Designing a minibinder against flagellar FliJ

The target was the flagellar FliJ protein from an unclassified member of the Armatimonadota.

Target sequence: MAKFKFRLETVRKVRDRAREDAKREYLEAIARRVQAEAERDEIQKRLAAIASFPARDITDRFSQDAMILRLTDDVSSQETVISILLIEEDEARRAYLQARQDAEAIERLREKRHAEWLAEEDRLENLALDEWATQRRWA

Starting binder sequence: SERRRRALKRIQKRLVEVLKTRPPDDEVTDLGADALFGIGDVLSDDKRALRERFIDDLEDWIEEIEDDPDAADIVELFRQLIEALR

Co-folded model of the target and the binder:
Amino acid sequence: MAKFKFRLETVRKVRDRAREDAKREYLEAIARRVQAEAERDEIQKRLAAIASFPARDITDRFSQDAMILRLTDDVSSQETVISILLIEEDEARRAYLQARQDAEAIERLREKRHAEWLAEEDRLENLALDEWATQRRWA
Amino acid sequence: SERRRRALKRIQKRLVEVLKTRPPDDEVTDLGADALFGIGDVLSDDKRALRERFIDDLEDWIEEIEDDPDAADIVELFRQLIEALR
């Protein structure tokens, strides 16, 4: 039995690898954003805890106010990081969808070529059977 | 709702963790990524019509993979998603 050979097999393999790599990058982008949100949430918990605890004296109040200002700044910085990570996540999502579409397109082409090859194999087999039957008739 | 939002974020974190343990060429991971798209869409714009379409998709995806014993944790996460979306 002759073996089906797809002329774009190297392209198919490259696109499969690109899809796998893009999928990994997308999952990692989500993980980075989730971690940054967890860090922001932890800072906000510390800020809420400080805000709920009354200062004992003026020195304690100065320290508390300084901490509130610093943690407020840290939340703002972390929100900037989250915004950047959301952009990167959206870019990775789009890259994965594109890589998946590219890999699917070449796979559909491979399937089409395989079906065409099978149909031609059937045609050739039928021609051989007809030729054999014709030769027997005259023998 | 803040209850739904919290549940979706918990499931999102778990789903990413589970999907990272699977082979990169795995069909189940592709469905997991589609679920992550849906979670992100609902977190951005929590509309009933969007949630209902996502539930329908999740039910179809569960039927595709529920017979795979290695996907049991992902099937469970999809079921938790359906409950959170209702």
């Amino acid at each position: 039995m002759a073996k089906f050979k797809f002329r774009l097999e190297t392209v198919r393999k490259v696109r499969d690898r690109a899809r796998e790599d893009a999928k990994r990058e997308y999952l990692e982008a989500i993980a980075r954003r989730v971690q940054a949100e967890a860090e922001r949430d932890e800072i906000q918990k510390r800020l809420a805890a400080i805000a709920s605890f009354p200062a004992r004296d003026i020195t304690d109040r100065f320290s508390q106010d300084a901490m509130i200002l610093r943690l407020t700044d840290d939340v703002s910085s972390q929100e900037t990081v989250i915004s950047i990570l959301l952009i990167e996540e959206d870019e990775a999502r789009r890259a994965y969808l594109q890589a998946r579409q590219d890999a699917e397109a070449i796979e559909r082409l491979r399937e089409k070529r395989h079906a065409e090859w099978l149909a031609e194999e059937d045609r050739l087999e039928n021609l051989a059977l007809d030729e054999w039957a014709t030769q027997r008739r005259w023998a | 709702s803040e209850r739904r939002r919290r549940a979706l974020k918990r499931i999102q974190k778990r789903l990413v963790e589970v999907l990272k343990t699977r082979p990169p060429d795995d069909e189940v991971t592709d469905l997991g990524a589609d679920a992550l798209f849906g979670i992100g869409d609902v977190l951005s714009d929590d509309k009933r019509a969007l949630r209902e379409r996502f539930i329908d998709d999740l039910e179809d995806w569960i039927e595709e993979i529920e017979d795979d014993p290695d996907a049991a944790d992902i099937v469970e996460l999809f079921r938790q998603l359906i409950e959170a979306l209702r």

None of these binders was made or assayed, so every structure and every effect on binding is a prediction.

Trial 1. The replacement p.Pro24Leu was predicted to be advantageous and became the reference. In the binder's loop, Pro24 had made a backbone hydrogen bond to target Lys23, whereas leucine found no lasting contact. Binder Asp25 left the like-charged target Glu20, but binder Asp26 approached it instead, so the contacts did not explain the gain.

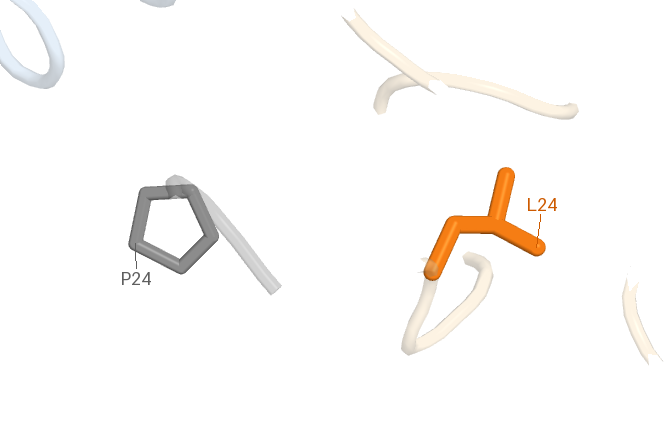
p.Pro24Leu, with the old binder overlaid on the new pose and no target residue near enough to draw; close-ups show old side chains in gray, new ones in orange and target residues in blue. In every panel, a dashed line is a polar contact in that particular model; the text follows the consensus of the predictions, so the two can differ.

Trial 2. Together, p.Gln12Ile and p.Lys13Arg in helix 1 were inferior by the score and were dropped. Gln12 had rested against target Ile30 and hydrogen-bonded to target Arg33; isoleucine could not form that bond and only grazed Ile30 and Val34. Arginine kept the old lysine's packing on Val34. Binder Lys9 also lost its salt bridge to target Glu37. The lost polar contacts may have mattered, though neither replacement was tested alone.

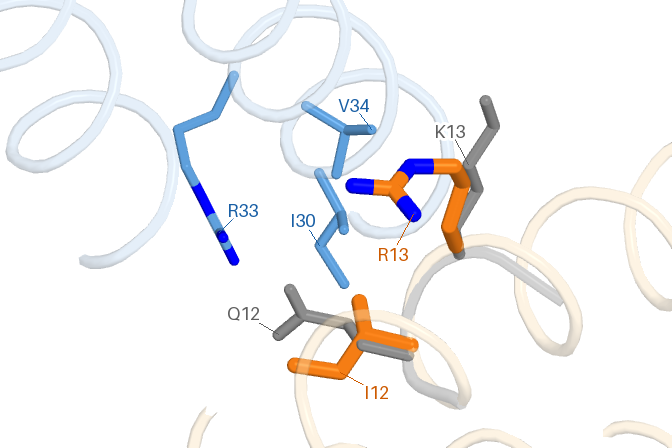
p.Gln12Ile and p.Lys13Arg with target Ile30, Arg33 and Val34.

Trial 3. With p.Thr29Glu in helix 2, the binder was predicted to bind worse, and the reference stood. Threonine had both hydrogen-bonded to and packed against target Lys23. Glutamate formed a salt bridge with that lysine but sat near target Glu20, where repulsion may have outweighed the new attraction.

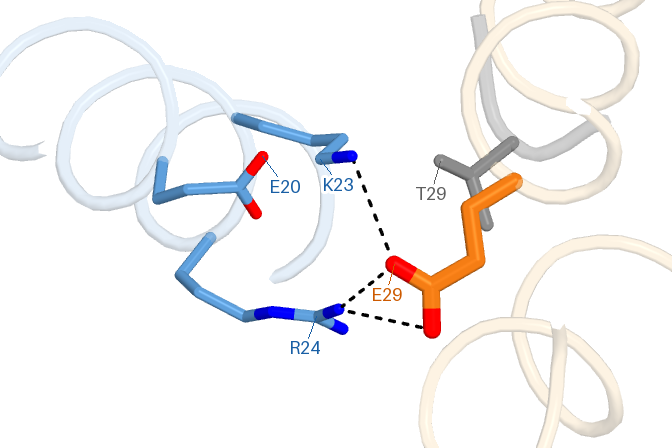
p.Thr29Glu with target Glu20, Lys23 and Arg24.

Trial 4. The replacement p.Gly40Ala in helix 2 was superior by the score and joined Leu24 in the reference. Glycine had no persistent contact, and alanine merely brushed target Arg93. Since alanine favors helices more than glycine does, the benefit may have come from a steadier helix.

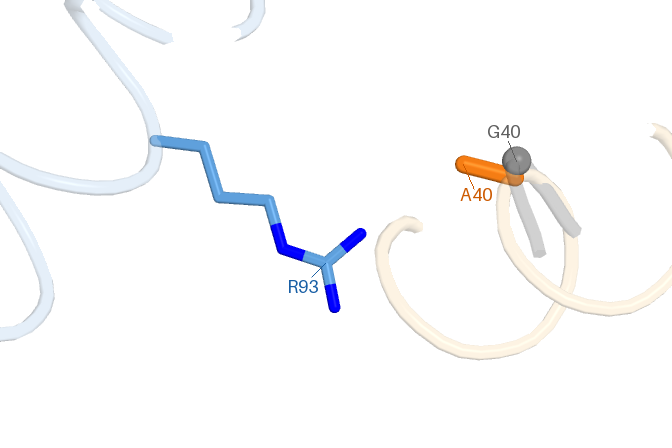
p.Gly40Ala with target Arg93.

Trial 5. On its own, p.Gln12Arg was predicted to be damaging and was discarded. It traded the packing on target Ile30 and the hydrogen bond to target Arg33 for a positive charge beside that arginine. The bridge from binder Lys9 to target Glu37 disappeared again. Both replacements of Gln12 had removed its bond to Arg33, suggesting that a neutral polar side chain suited this spot.

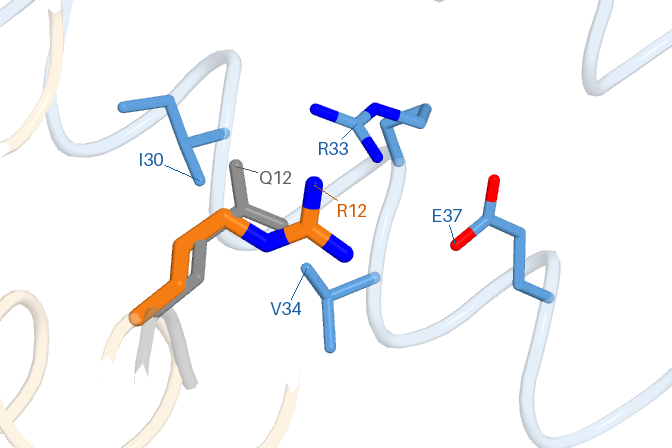
p.Gln12Arg with target Ile30, Arg33, Val34 and Glu37.

Trial 6. The helix 2 pair p.Asp26Glu and p.Thr29Tyr was predicted to bind far worse and was not kept. Position 26 moved clear of target Glu20, while tyrosine gave up threonine's hold on target Lys23 and lay against target Leu27. The binder shifted, separating its Val16 from target Ile30 and its Lys20 from Leu27. The bulky ring was a plausible cause, but the pair left that uncertain.

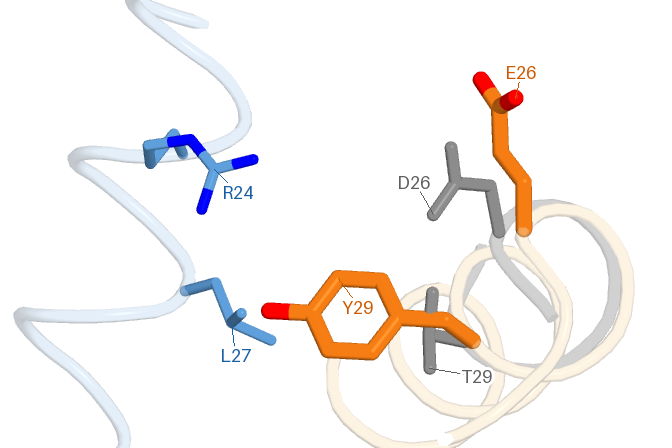
p.Asp26Glu and p.Thr29Tyr with target Arg24 and Leu27, the old binder overlaid on the new pose.

Trial 7. The replacement p.Ala33Val in helix 2 was predicted to be tolerated, leaving the reference unchanged. Valine kept alanine's contact with target Tyr96 and also reached target Lys23 and Tyr26. There seemed to be room for a slightly larger hydrophobic group, but no clear reward for it.

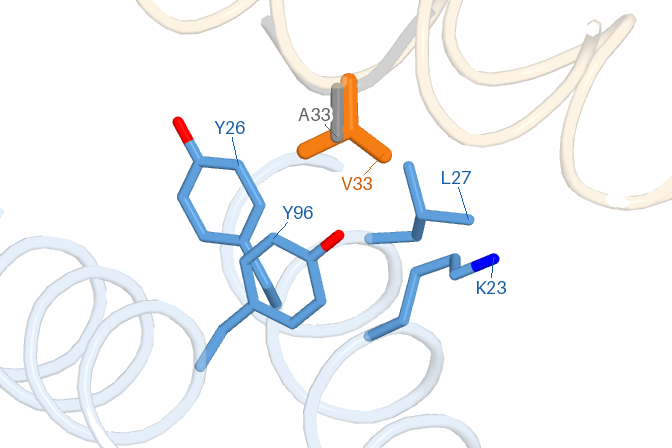
p.Ala33Val with target Lys23, Tyr26, Leu27 and Tyr96.

Trial 8. By the score, p.Thr29Phe was far inferior, and it was set aside. The ring packed against target Lys23, Tyr26, Leu27 and Tyr96 but could not hydrogen-bond to Lys23. Salt bridges rearranged: binder Asp30 left Lys23 and gained target Arg100, while binder Asp26 paired with target Arg19 and Lys23. Broader contact did not compensate, and all the variants at position 29 pointed to a preference for threonine's small size and hydroxyl group.

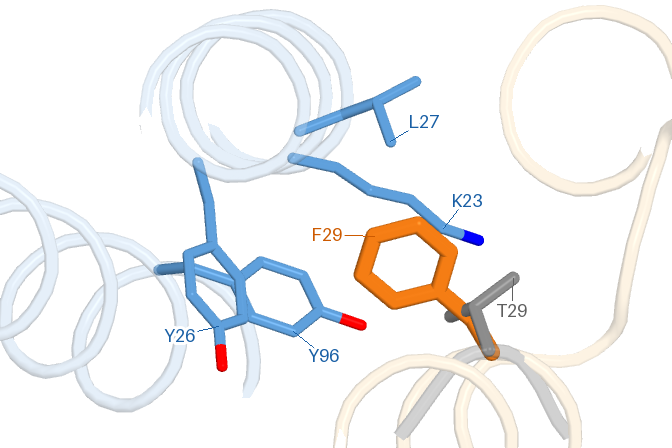
p.Thr29Phe with target Lys23, Tyr26, Leu27 and Tyr96, the old binder overlaid on the new pose.

Trial 9. In helix 2, p.Phe37Trp was predicted to be severely damaging and was rejected. Phenylalanine had nestled among target Tyr26, Arg93, Tyr96 and Leu97. Tryptophan lost Tyr26 and reached Arg100 instead, suggesting that the larger ring could not settle in the same place.

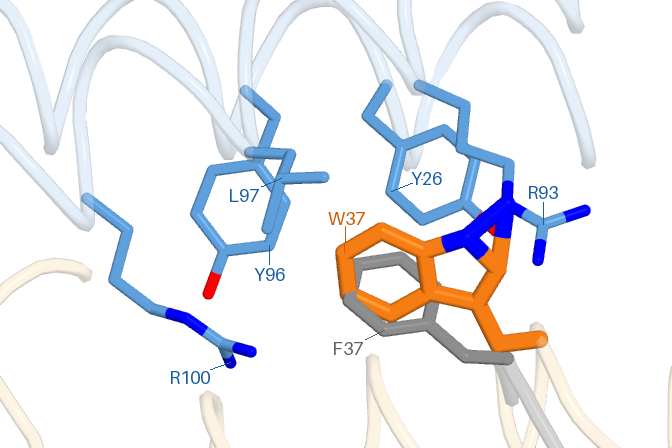
p.Phe37Trp with target Tyr26, Arg93, Tyr96, Leu97 and Arg100.

Trial 10. Combining p.Lys20Tyr in helix 1 with p.Asp41Ala in helix 2 gave a design predicted to bind much worse, so neither was retained. Lys20 had packed on target Leu27 and formed a salt bridge with target Glu28; tyrosine only leaned on Glu28. Alanine removed the salt bridge from Asp41 to target Arg93, and binder Lys9 lost its bridge to target Glu37. Either replacement could have been responsible.

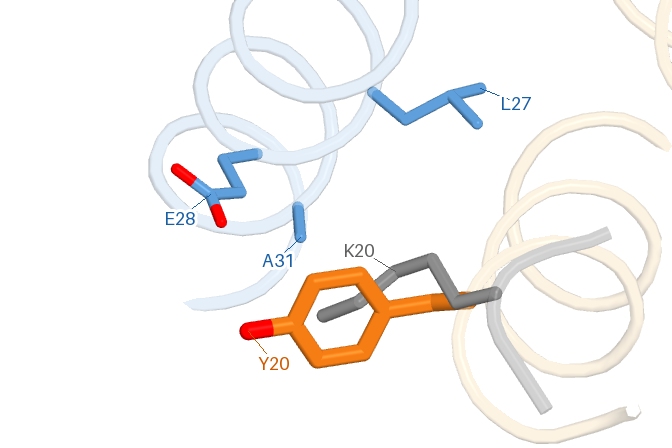
p.Lys20Tyr with target Leu27, Glu28 and Ala31.

Trial 11. The replacement p.Lys20Met was about level with the reference by the score and was not adopted. Methionine preserved the packing on target Leu27 without the salt bridge to target Glu28. That bridge therefore looked dispensable, and its loss alone was unlikely to explain trial 10.

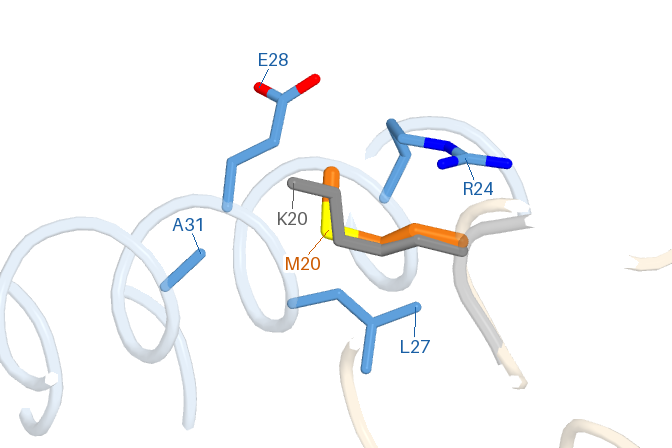
p.Lys20Met with target Arg24, Leu27, Glu28 and Ala31.

Trial 12. Binding was predicted to be essentially unchanged by p.Lys20Arg, and the reference kept its lysine. Arginine maintained the contact with target Leu27 and the bridge to target Glu28, and both it and binder Val16 reached target Ala31. The tolerated residues here shared a flexible chain that could lie against Leu27.

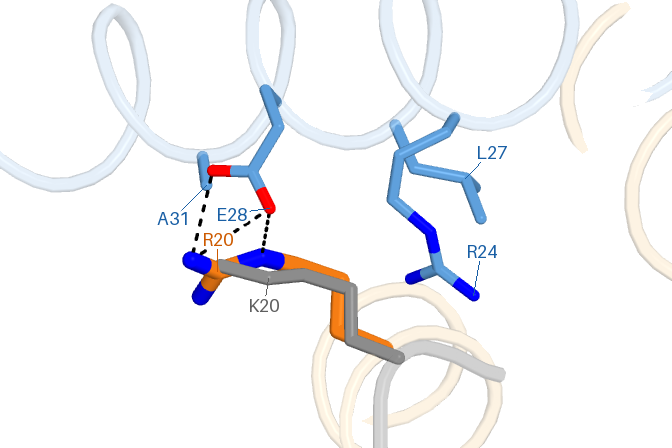
p.Lys20Arg with target Arg24, Leu27, Glu28 and Ala31.

Trial 13. The replacement p.Ala33Gln was inferior by the score and went no further. Alanine's contact with target Tyr96 gave way to a hydrogen bond with target Lys23 and packing on Lys23 and Leu27. The binder moved, its Gln12 and Val16 sliding from target Ile30 to Val34. Unlike valine, the longer, polar glutamine apparently did not fit against Tyr96.

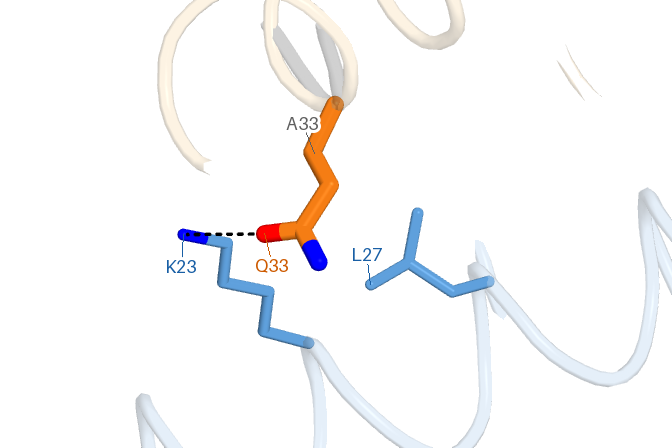
p.Ala33Gln with target Lys23 and Leu27, the old binder overlaid on the new pose.

Trial 14. For p.Val16Phe in helix 1, the predicted damage was large, and valine stayed. Val16 had packed against target Ile30. The variant could not be placed reliably on the target, so its contacts were unknown, although crowding by the ring was a reasonable guess.

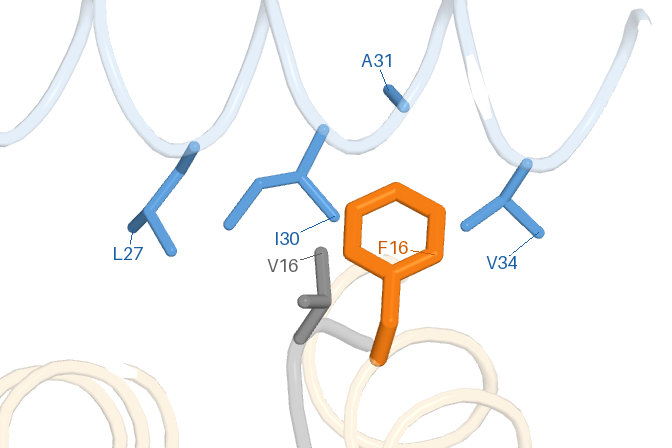
p.Val16Phe with target Leu27, Ile30, Ala31 and Val34.

Trial 15. In helix 2, p.Leu36Ile was predicted to be tolerated but did not displace the reference. Isoleucine packed on target Ile30 as leucine had, perhaps because their size and hydrophobicity match. The binder shifted, with its Gln12 moving from Ile30 to target Val34 and its Lys9 leaving target Glu37, which suggested that the Lys9 salt bridge was not essential.

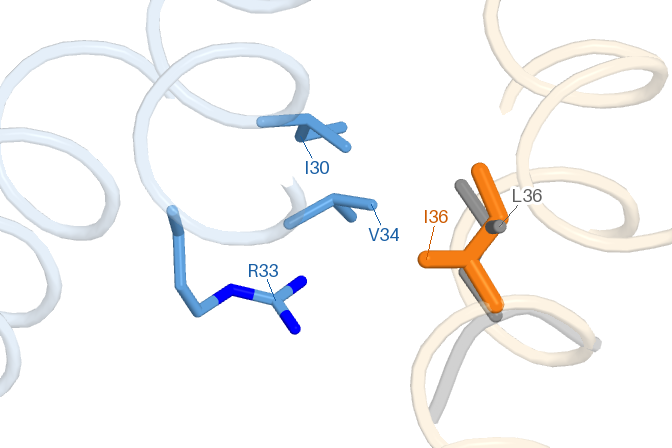
p.Leu36Ile with target Ile30, Arg33 and Val34, the old binder overlaid on the new pose.

Trial 16. A binder carrying p.Leu36Tyr and p.Phe37Ala was predicted to bind far worse and was abandoned. No trustworthy arrangement of the complex emerged. Tyrosine may have crowded target Ile30, where leucine had sat, or alanine may have left a cavity among target Tyr26, Arg93, Tyr96 and Leu97; the effects could not be separated.

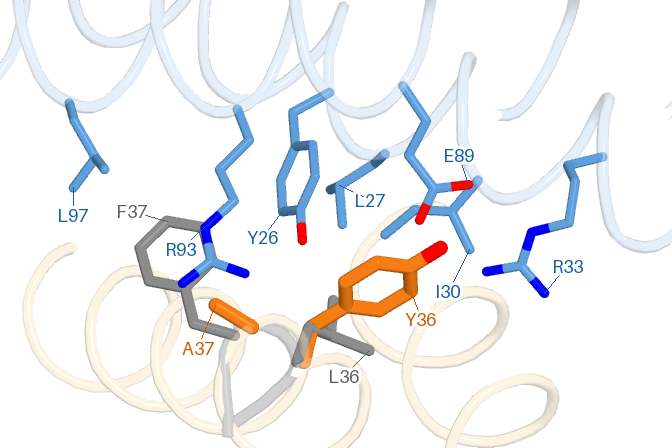
p.Leu36Tyr and p.Phe37Ala with target Tyr26, Leu27, Ile30, Arg33, Glu89, Arg93 and Leu97, the variant overlaid on the earlier design's pose.

Trial 17. The pair p.Lys20Leu and p.Phe37Met was predicted to be advantageous and became the reference. Leucine gave up the salt bridge to target Glu28 but packed along target Arg24, Leu27 and Glu28, with a backbone hydrogen bond to Arg24. Methionine kept phenylalanine's contacts with target Tyr26, Arg93, Tyr96 and Leu97, and binder Val16 gained target Leu27 and Ala31. Better hydrophobic fit was a plausible reason, but neither replacement could be credited alone.

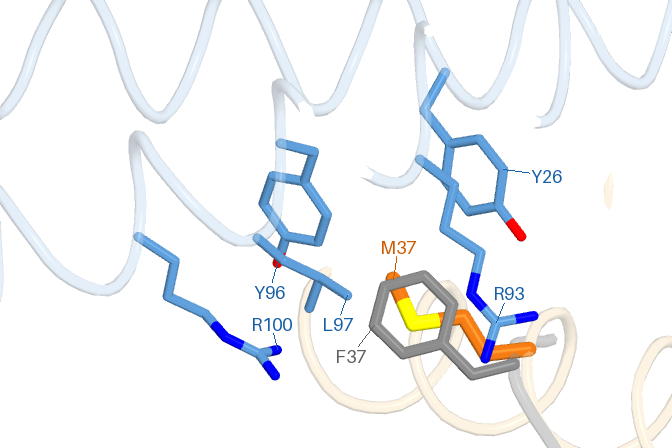
p.Phe37Met with target Tyr26, Arg93, Tyr96, Leu97 and Arg100.

The best design overall carried p.Lys20Leu, p.Pro24Leu, p.Phe37Met and p.Gly40Ala. It was far superior to the starting binder by the score, and its interface was predicted with confidence.

Final binder sequence: SERRRRALKRIQKRLVEVLLTRPLDDEVTDLGADALMGIADVLSDDKRALRERFIDDLEDWIEEIEDDPDAADIVELFRQLIEALR

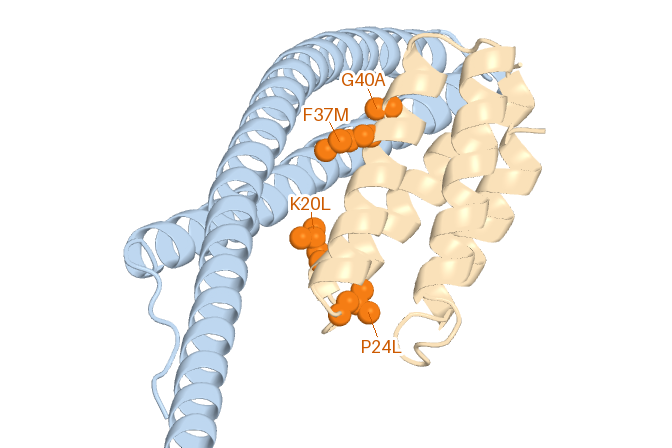
The final complex, with the target in pale blue, the binder in pale orange and the side chains that differ from the start as orange spheres.

The predictions favored moderately sized hydrophobic side chains against the target's helices. Binder Val16, Leu19, Leu20 and Leu36 covered the stretch around target Leu27, Ile30 and Ala31. Binder position 37 took methionine or phenylalanine among target Tyr26, Arg93, Tyr96 and Leu97, and position 33 took alanine or valine against Tyr96. Leu24 and Ala40 were favored despite little or no target contact.

Around this core, the predictions favored neutral hydrogen-bonding residues: binder Gln12 for target Arg33 and binder Thr29 for target Lys23. Binder Asp30 paired with target Arg19 and Lys23, Asp34 with Arg100, and Asp41 with Arg93, although none was replaced alone. The predictions disfavored a positive charge at binder position 12, a negative charge or aromatic ring at 29, phenylalanine at 16, glutamine at 33 and tryptophan at 37.